Designing a binder for D-aminoacyl-tRNA deacylase

The site on this D-aminoacyl-tRNA deacylase from Bacillota poses a mixed chemical problem: a binder must satisfy the backbone hydrogen bonds of a strand edge, cover nonpolar side chains and accommodate nearby charges. Every structure and binding outcome here comes from computation rather than measurement.

Target sequence: MRAIVQRINSCVLSVDGKEVSRCGFGYLVLLGFTQGDTREKADYIVNRIVNMRIFRDGEGKLNLSLKEVGGQVMAVSNFTLYANPATGRRPDFSSALNHAEAKPLYDYTVNKFKELLGNVAQGAFGEHMHLETNLDGPVTVVFEK

Starting binder sequence: GRRYRLDIDDIIRLAQKLKDNPGDVNNFLANSADVDVVDARVERFRDDDGDVYYVVTLTLREKDDDGDPDSPPYDDLIILYLDDDDDDDQ

A model of the two together, with the target as the first chain:
């Protein structure tokens, strides 16, 4: 299971030119799922994201967690996180779960974020999403479990 | 000038290289033709739960078509929580 976390000032998600979801100050979380992924891996990654200290305190040090700054989360599924480097003329996505297998894990992961944080902005799973992101920093965190 | 950022594919490749060879970040960045690496630092930490993570601090500068500096340097901070292979299925 992979997660890419980006510190954001804002993110607006749209599908077919219509806004579907919006997140303020906090994290954009891109989630990728592969064969052998489990709810336990999702629990691990979600707990890490919620508890990690990557927000600056009054002295400019990375000492504050998402909850300490009152940050929000937008969680989206992105199967390209498991794209293999192309060895031919087309990318190989065989490491990514199909949508039917990934959807339950995505839903579980989103619900885990909601249990810890309350409100969570979601992606439109399986849709072609457009993200307008204002990055804070930038600071990017990669999780692989 | 505009700021260059590593895209998601570059970040995944960096994570894989650091998992295999933790001291080898400079070899990854030497393949980025549009950007000078002014400074690169990788630090390895263990958090309170015992998990290992890496903090990669890159100081980058974009170049114009002639290879001259196009903008002031800027920092990109990448934090990697990689699966630590404490698993010994051998």
């Amino acid at each position: 299971m992979r997660a890419i976390v980006q510190r954001i000032n804002s993110c607006v998600l749209s599908v077919d030119g219509k806004e579907v979801s919006r997140c303020g100050f906090g994290y954009l979380v891109l989630l990728g799922f592969t064969q052998g992924d489990t709810r336990e891996k999702a629990d691990y990654i979600v707990n890490r994201i919620v508890n990690m200290r990557i927000f600056r305190d009054g002295e400019g040090k990375l000492n504050l967690s998402l909850k300490e700054v009152g940050g929000q989360v937008m969680a989206v599924s992105n199967f390209t996180l498991y794209a293999n480097p192309a060895t031919g003329r087309r990318p190989d996505f065989s490491s990514a779960l199909n949508h039917a297998e990934a959807k339950p894990l995505y839903d579980y992961t989103v619900n885990k974020f909601k249990e810890l944080l309350g409100n969570v902005a979601q992606g439109a799973f399986g849709e072609h999403m457009h993200l307008e992101t204002n990055l804070d920093g930038p600071v990017t965190v990669v999780f692989e479990k | 000038g505009r700021r260059y950022r590593l895209d998601i594919d570059d970040i995944i490749r960096l994570a894989q290289k650091l998992k295999d060879n933790p001291g080898d970040v400079n070899n990854f960045l030497a393949n980025s033709a549009d950007v000078d690496v002014v400074d690169a630092r990788v630090e390895r930490f263990r958090d309170d739960d015992g998990d290992v993570y890496y903090v990669v601090t890159l100081t980058l500068r974009e170049k114009d078509d002639d290879g001259d500096p196009d903008s002031p340097p800027y920092d990109d901070l990448i934090i990697l929580y990689l699966d630590d292979d404490d698993d010994d299925d051998q």

The starting minibinder pairs its third strand with target residues T140 to E144 and rests its first helix alongside. Each variant is made from, and compared with, the best design so far, called the parent. Edits always refer to binder residues.

Variant 1. Is the K19L, I78M variant predicted to bind the target worse? Result: Yes, worse. In the parent, helix residue K19 forms a salt bridge with target E144, while I78 in the third strand only grazes target T140. Leucine cannot pair with a charge, which may explain the setback, but the variant has no reliable pose to inspect.

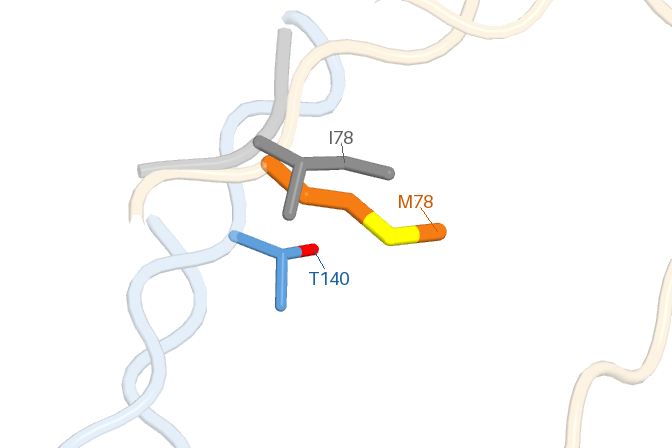
The I78M edit near target T140, with the old side chain gray, the new one orange and target residues blue. Each close-up shows one of several predicted models, with close polar atoms joined by dashes; the discussion ignores those that don't recur across predictions.

Variant 2. Do K19D and L82A give better predicted affinity than the parent has? Result: No, poorer affinity. Strand residue L82 has little contact with target E144 to lose, whereas K19D replaces that glutamate's positive partner with a negative one. Repulsion is plausible, though the variant's placement is uncertain.

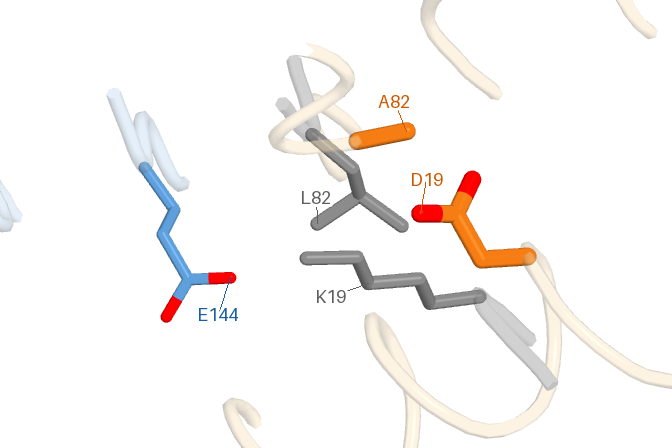
K19D and L82A near target E144, with the variant laid onto the parent's pose.

Variant 3. Do K19P, D51T and L77Q weaken or strengthen predicted binding? Result: They weaken it, and no dependable pose emerges. Proline removes the lysine's charge and may disturb the helix. The parent's D51, in the second strand, hydrogen-bonds to target Y44 and pairs with target R48, while its L77 covers target V139. Any of the edits could be responsible.

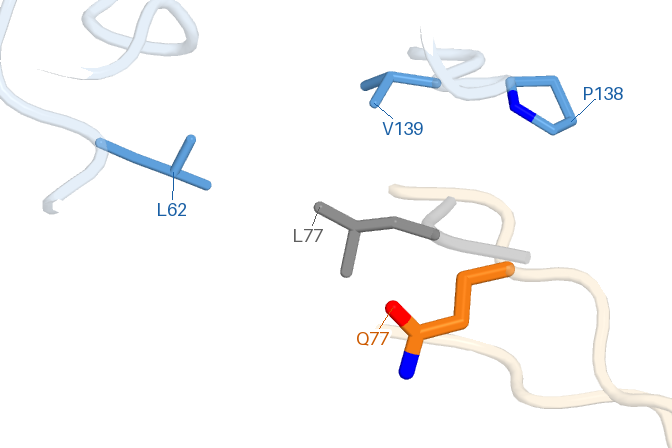
L77Q with target L62, P138 and V139.

Variant 4. Where do I8V and L77I belong: stronger predicted binder, weaker, or no change? Result: No change to speak of. Helix position 8 keeps target I4 and trades target L30 for L81. Strand position 77 loses target V139 but keeps its backbone hydrogen bond to T140. These modest nonpolar swaps appear tolerable, so the parent stays.

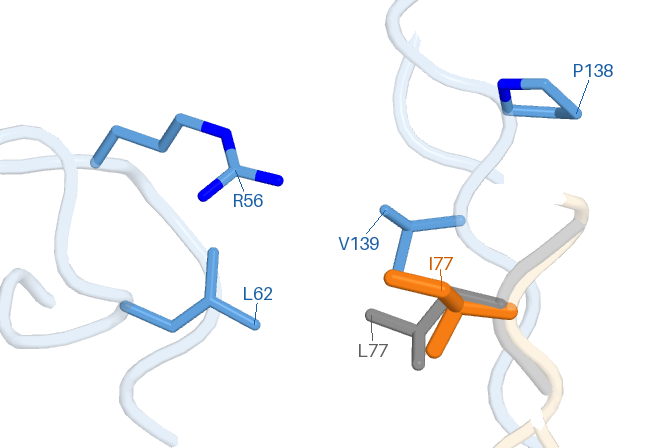
L77I with target R56, L62, P138 and V139.

Variant 5. Is the D47A, D75P, D83I variant expected to bind worse? Result: Yes, worse. In the parent, first-strand D47 forms a salt bridge with target R48. In the third strand, D75 skims target P138, and D83 lies against target K145 while bonding to the E144 backbone. Losing acids near positive residues, or putting proline in a strand, could hurt, but no trustworthy pose distinguishes these explanations.

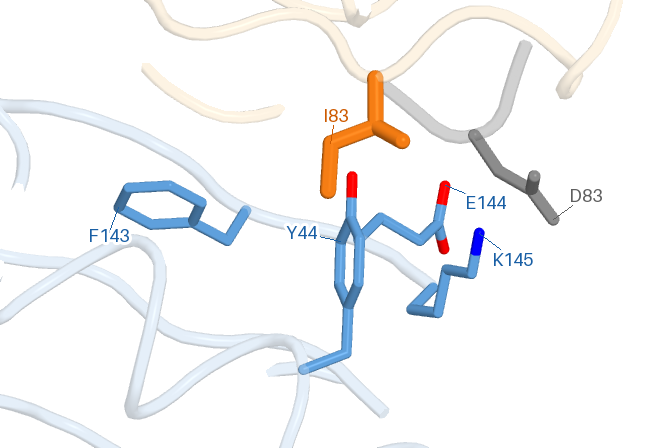
D83I with target Y44, F143, E144 and K145.

Variant 6. Do Q16A and V37L improve predicted affinity? Result: No, it is about equal. Helix residue Q16 only brushes target R2, and first-strand position 37 makes no lasting contact with either side chain. Both seem peripheral, although binder D49 stops packing against target R48. The parent is kept.

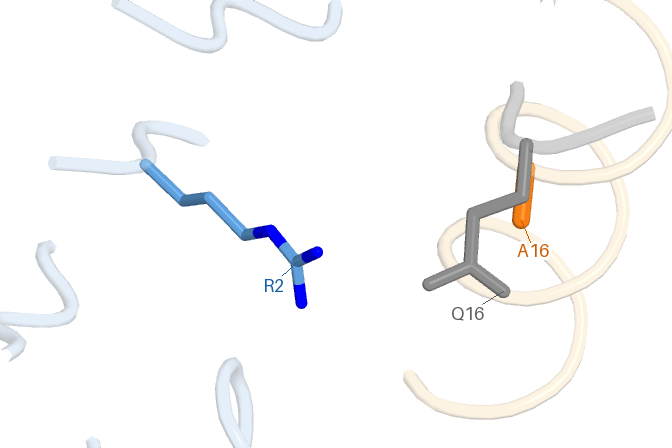
Q16A near target R2.

Variant 7. Do I8P, I11F and D76H weaken or strengthen modelled binding? Result: They strengthen it greatly. In the helix, P8 keeps target L30 but releases I4, while the larger F11 adds target I4 and V142 to its T140 contact. In the third strand, H76 still lies on target P138 and gains a hydrogen bond to T140.

Elsewhere, binder I12 reaches target R2, and binder Y81 reaches target R48, which loses its contacts with binder D49 and its packing with D51. Fuller nonpolar coverage and the new hydrogen bond plausibly drive the gain, though no edit can be credited alone. This variant becomes the parent.

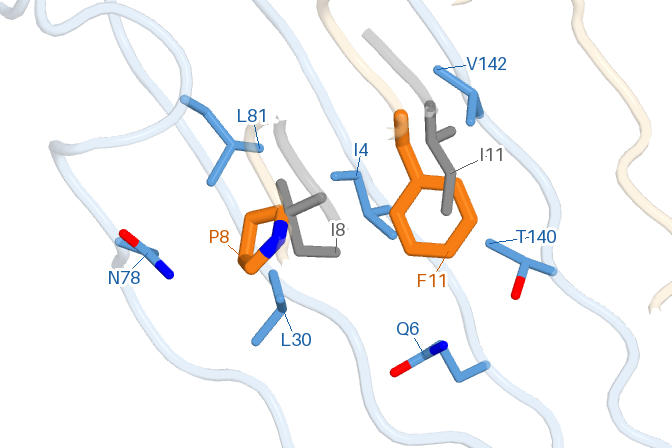
I8P and I11F with target I4, Q6, L30, N78, L81, T140 and V142.

Variant 8. Do I12V and D75N make a stronger predicted binder, a weaker one, or no change? Result: A much weaker binder. Shortened helix residue 12 keeps target R2 but loses L81, while position 75 stays at the fringe of target G137 and P138. The lost packing may contribute, but it is thin evidence for so large a drop.

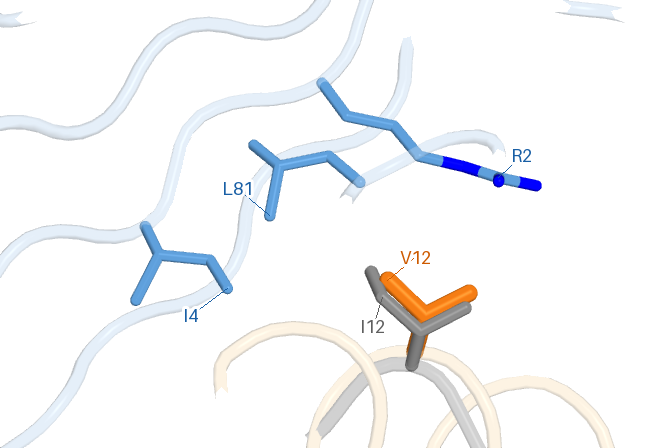
I12V with target R2, I4 and L81.

Variant 9. Is the I12V, D51E, Y53F variant predicted to bind worse? Result: No, about equally, so the parent stays. Here V12 holds both target R2 and L81, so valine is not inherently too short. E51 exchanges the salt bridge with target R48 for packing and a hydrogen bond with target Y44, perhaps an even trade. Second-strand position 53 remains off the interface.

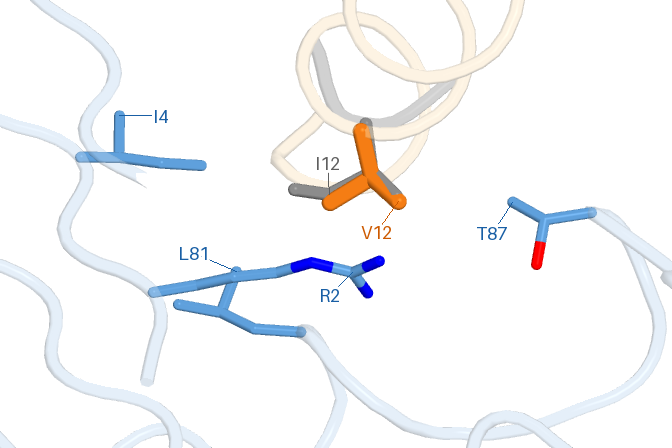
I12V with target R2, I4, L81 and T87.

Variant 10. Do R13Q and D75N give better computed affinity? Result: No, poorer affinity. Helix position 13 has no stable target contact before or after, and N75 skims target G137 and P138 as the aspartate does. Binder D83 even gains packing against target E144. The contacts do not explain the decline.

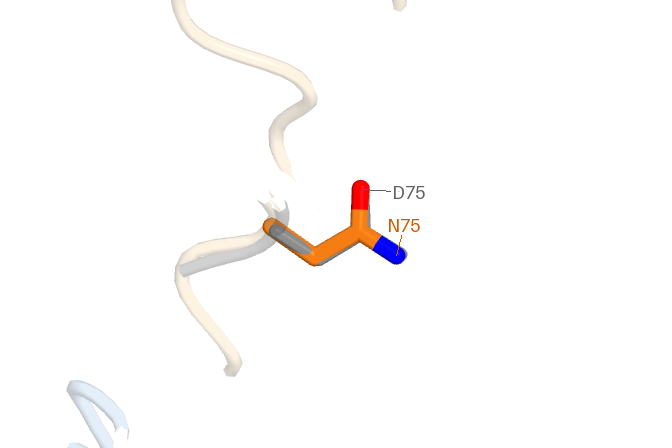
D75N, with no target residue close enough to be drawn.

Variant 11. Do Y81K, L82Y and D83N weaken or strengthen predicted binding? Result: They weaken it sharply. The parent's Y81, in the third strand, covers target R48, V141 and F143. Lysine keeps the backbone bonds but packs only on F143 and brings a positive charge close to R48. N83 loses its backbone bond to target E144, Y82 remains marginal, and binder F11 slips off target V142. Repulsion and reduced packing are likely contributors.

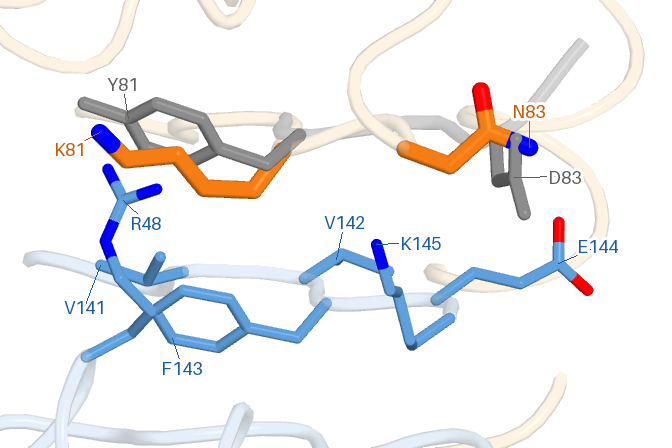
Y81K and D83N with target R48, V141, V142, F143, E144 and K145.

Variant 12. Which bin suits R5T with D75N: stronger predicted binder, weaker, or no change? Result: Stronger binder. Loop position 5 moves from target T133 to L135, and binder R2 gains both packing and a backbone hydrogen bond with L135. The smaller threonine may let this loop settle closer. N75 remains marginal and also appears in two weaker variants, which points toward R5T without isolating it. Both edits enter the new parent.

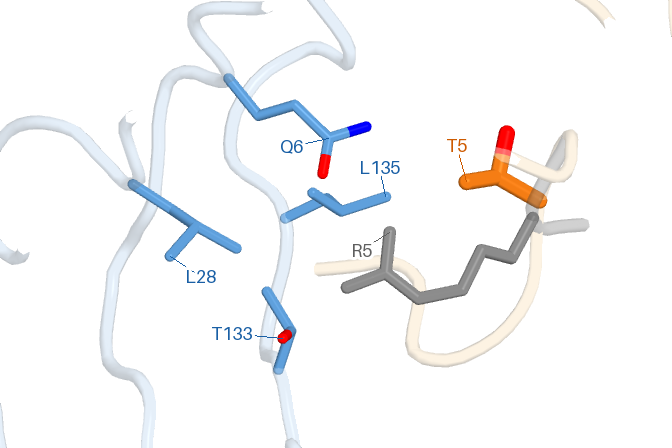
R5T with target Q6, L28, T133 and L135.

Variant 13. Is the Y53F, T57D, D70V variant expected to bind worse? Result: Yes, far worse. Positions 53 and 57 in the second strand and 70 in a loop make no sustained target contact in either design, so contacts offer no explanation. Aspartate is a poor strand former and might unsettle the binder's fold.

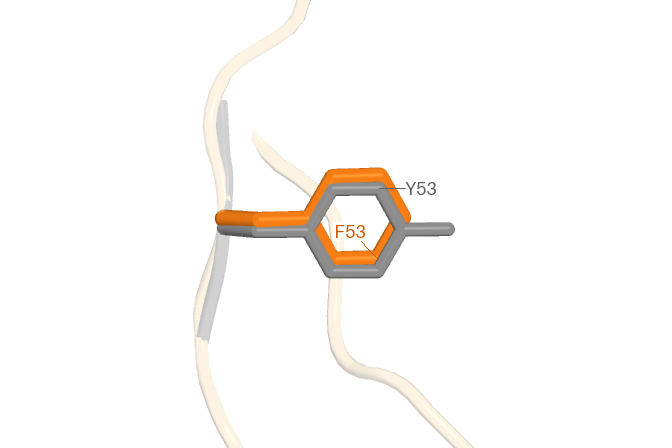
Y53F, with no target residue close enough to be drawn.

Variant 14. Do R2P and R13Q raise predicted affinity? Result: No, affinity is much poorer. Binder loop position 2 loses its packing and backbone hydrogen bond with target L135. Proline lacks an amide hydrogen and restricts the backbone, which may explain that loss. Q13 makes no lasting contact, but appears in an earlier weaker variant and cannot be cleared.

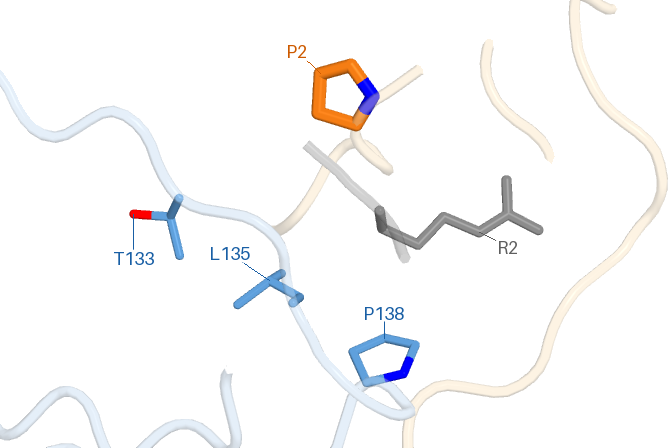
R2P with target T133, L135 and P138.

Variant 15. Do Q16K, L77H and I79W weaken or strengthen modelled binding? Result: They weaken it. H77 keeps its backbone bonds but loses target V139. Strand residue W79 keeps its own bonds and target V141 while adding L62, and K16 stays clear of the target. Binder H76 and I78 gain packing on target V139 and T140, respectively. Extra contacts evidently need not help, and the bulky or polar rings may fit poorly.

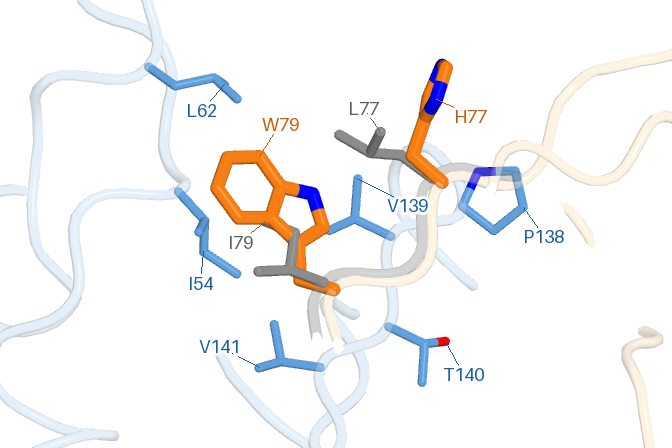
I79W and L77H with target I54, L62, P138, V139, T140 and V141.

Variant 16. Do D51S and Y81I give a stronger predicted binder, a weaker one, or no change? Result: Weaker binder. S51 loses the salt bridge to target R48 and finds no replacement, unlike the earlier glutamate. I81 retains the tyrosine's partners, and binder H76 gains target V139. The missing acid is the visible suspect, though isoleucine may also cover less surface.

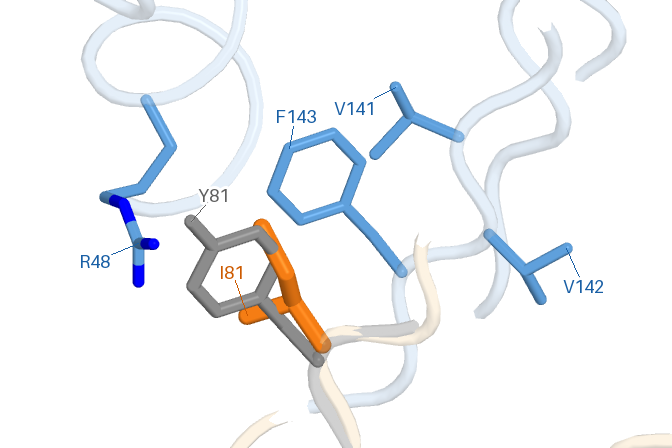
Y81I with target R48, V141, V142 and F143.

The best design is variant 12, carrying R5T, I8P, I11F, D75N and D76H. It is predicted to bind far better than the starting design, with a confidently modelled interface.

Final binder sequence: GRRYTLDPDDFIRLAQKLKDNPGDVNNFLANSADVDVVDARVERFRDDDGDVYYVVTLTLREKDDDGDPDSPPYNHLIILYLDDDDDDDQ

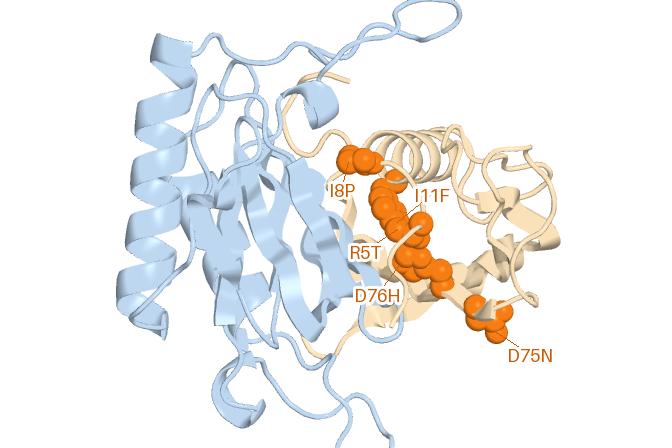
The final complex, with the target pale blue, the binder pale orange and side chains that differ from the start as orange spheres.

The predictions favor a binder strand that pairs through positions 77, 79, 81 and 83 with the target backbone from P138 to E144. Moderate nonpolar side chains at 77, 79 and 80 cover target V139, V141 and V142. Tyrosine at 81 spans target R48, V141 and F143, and histidine at 76 hydrogen-bonds to target T140. On the helix, nonpolar P8, F11 and I12 together cover target I4, L30 and L81, while binder R2 and T5 hold target L135.

The favored charges are binder K19 opposite target E144, an acid at 51 near target R48 or Y44, and binder D83 beside target K145. With the caution that every edit has companions, the predictions argue against replacing K19, or placing a positive charge at 81, proline at 2, or polar or bulky residues at 77 and 79. Even positions away from the interface cannot be assumed free to change.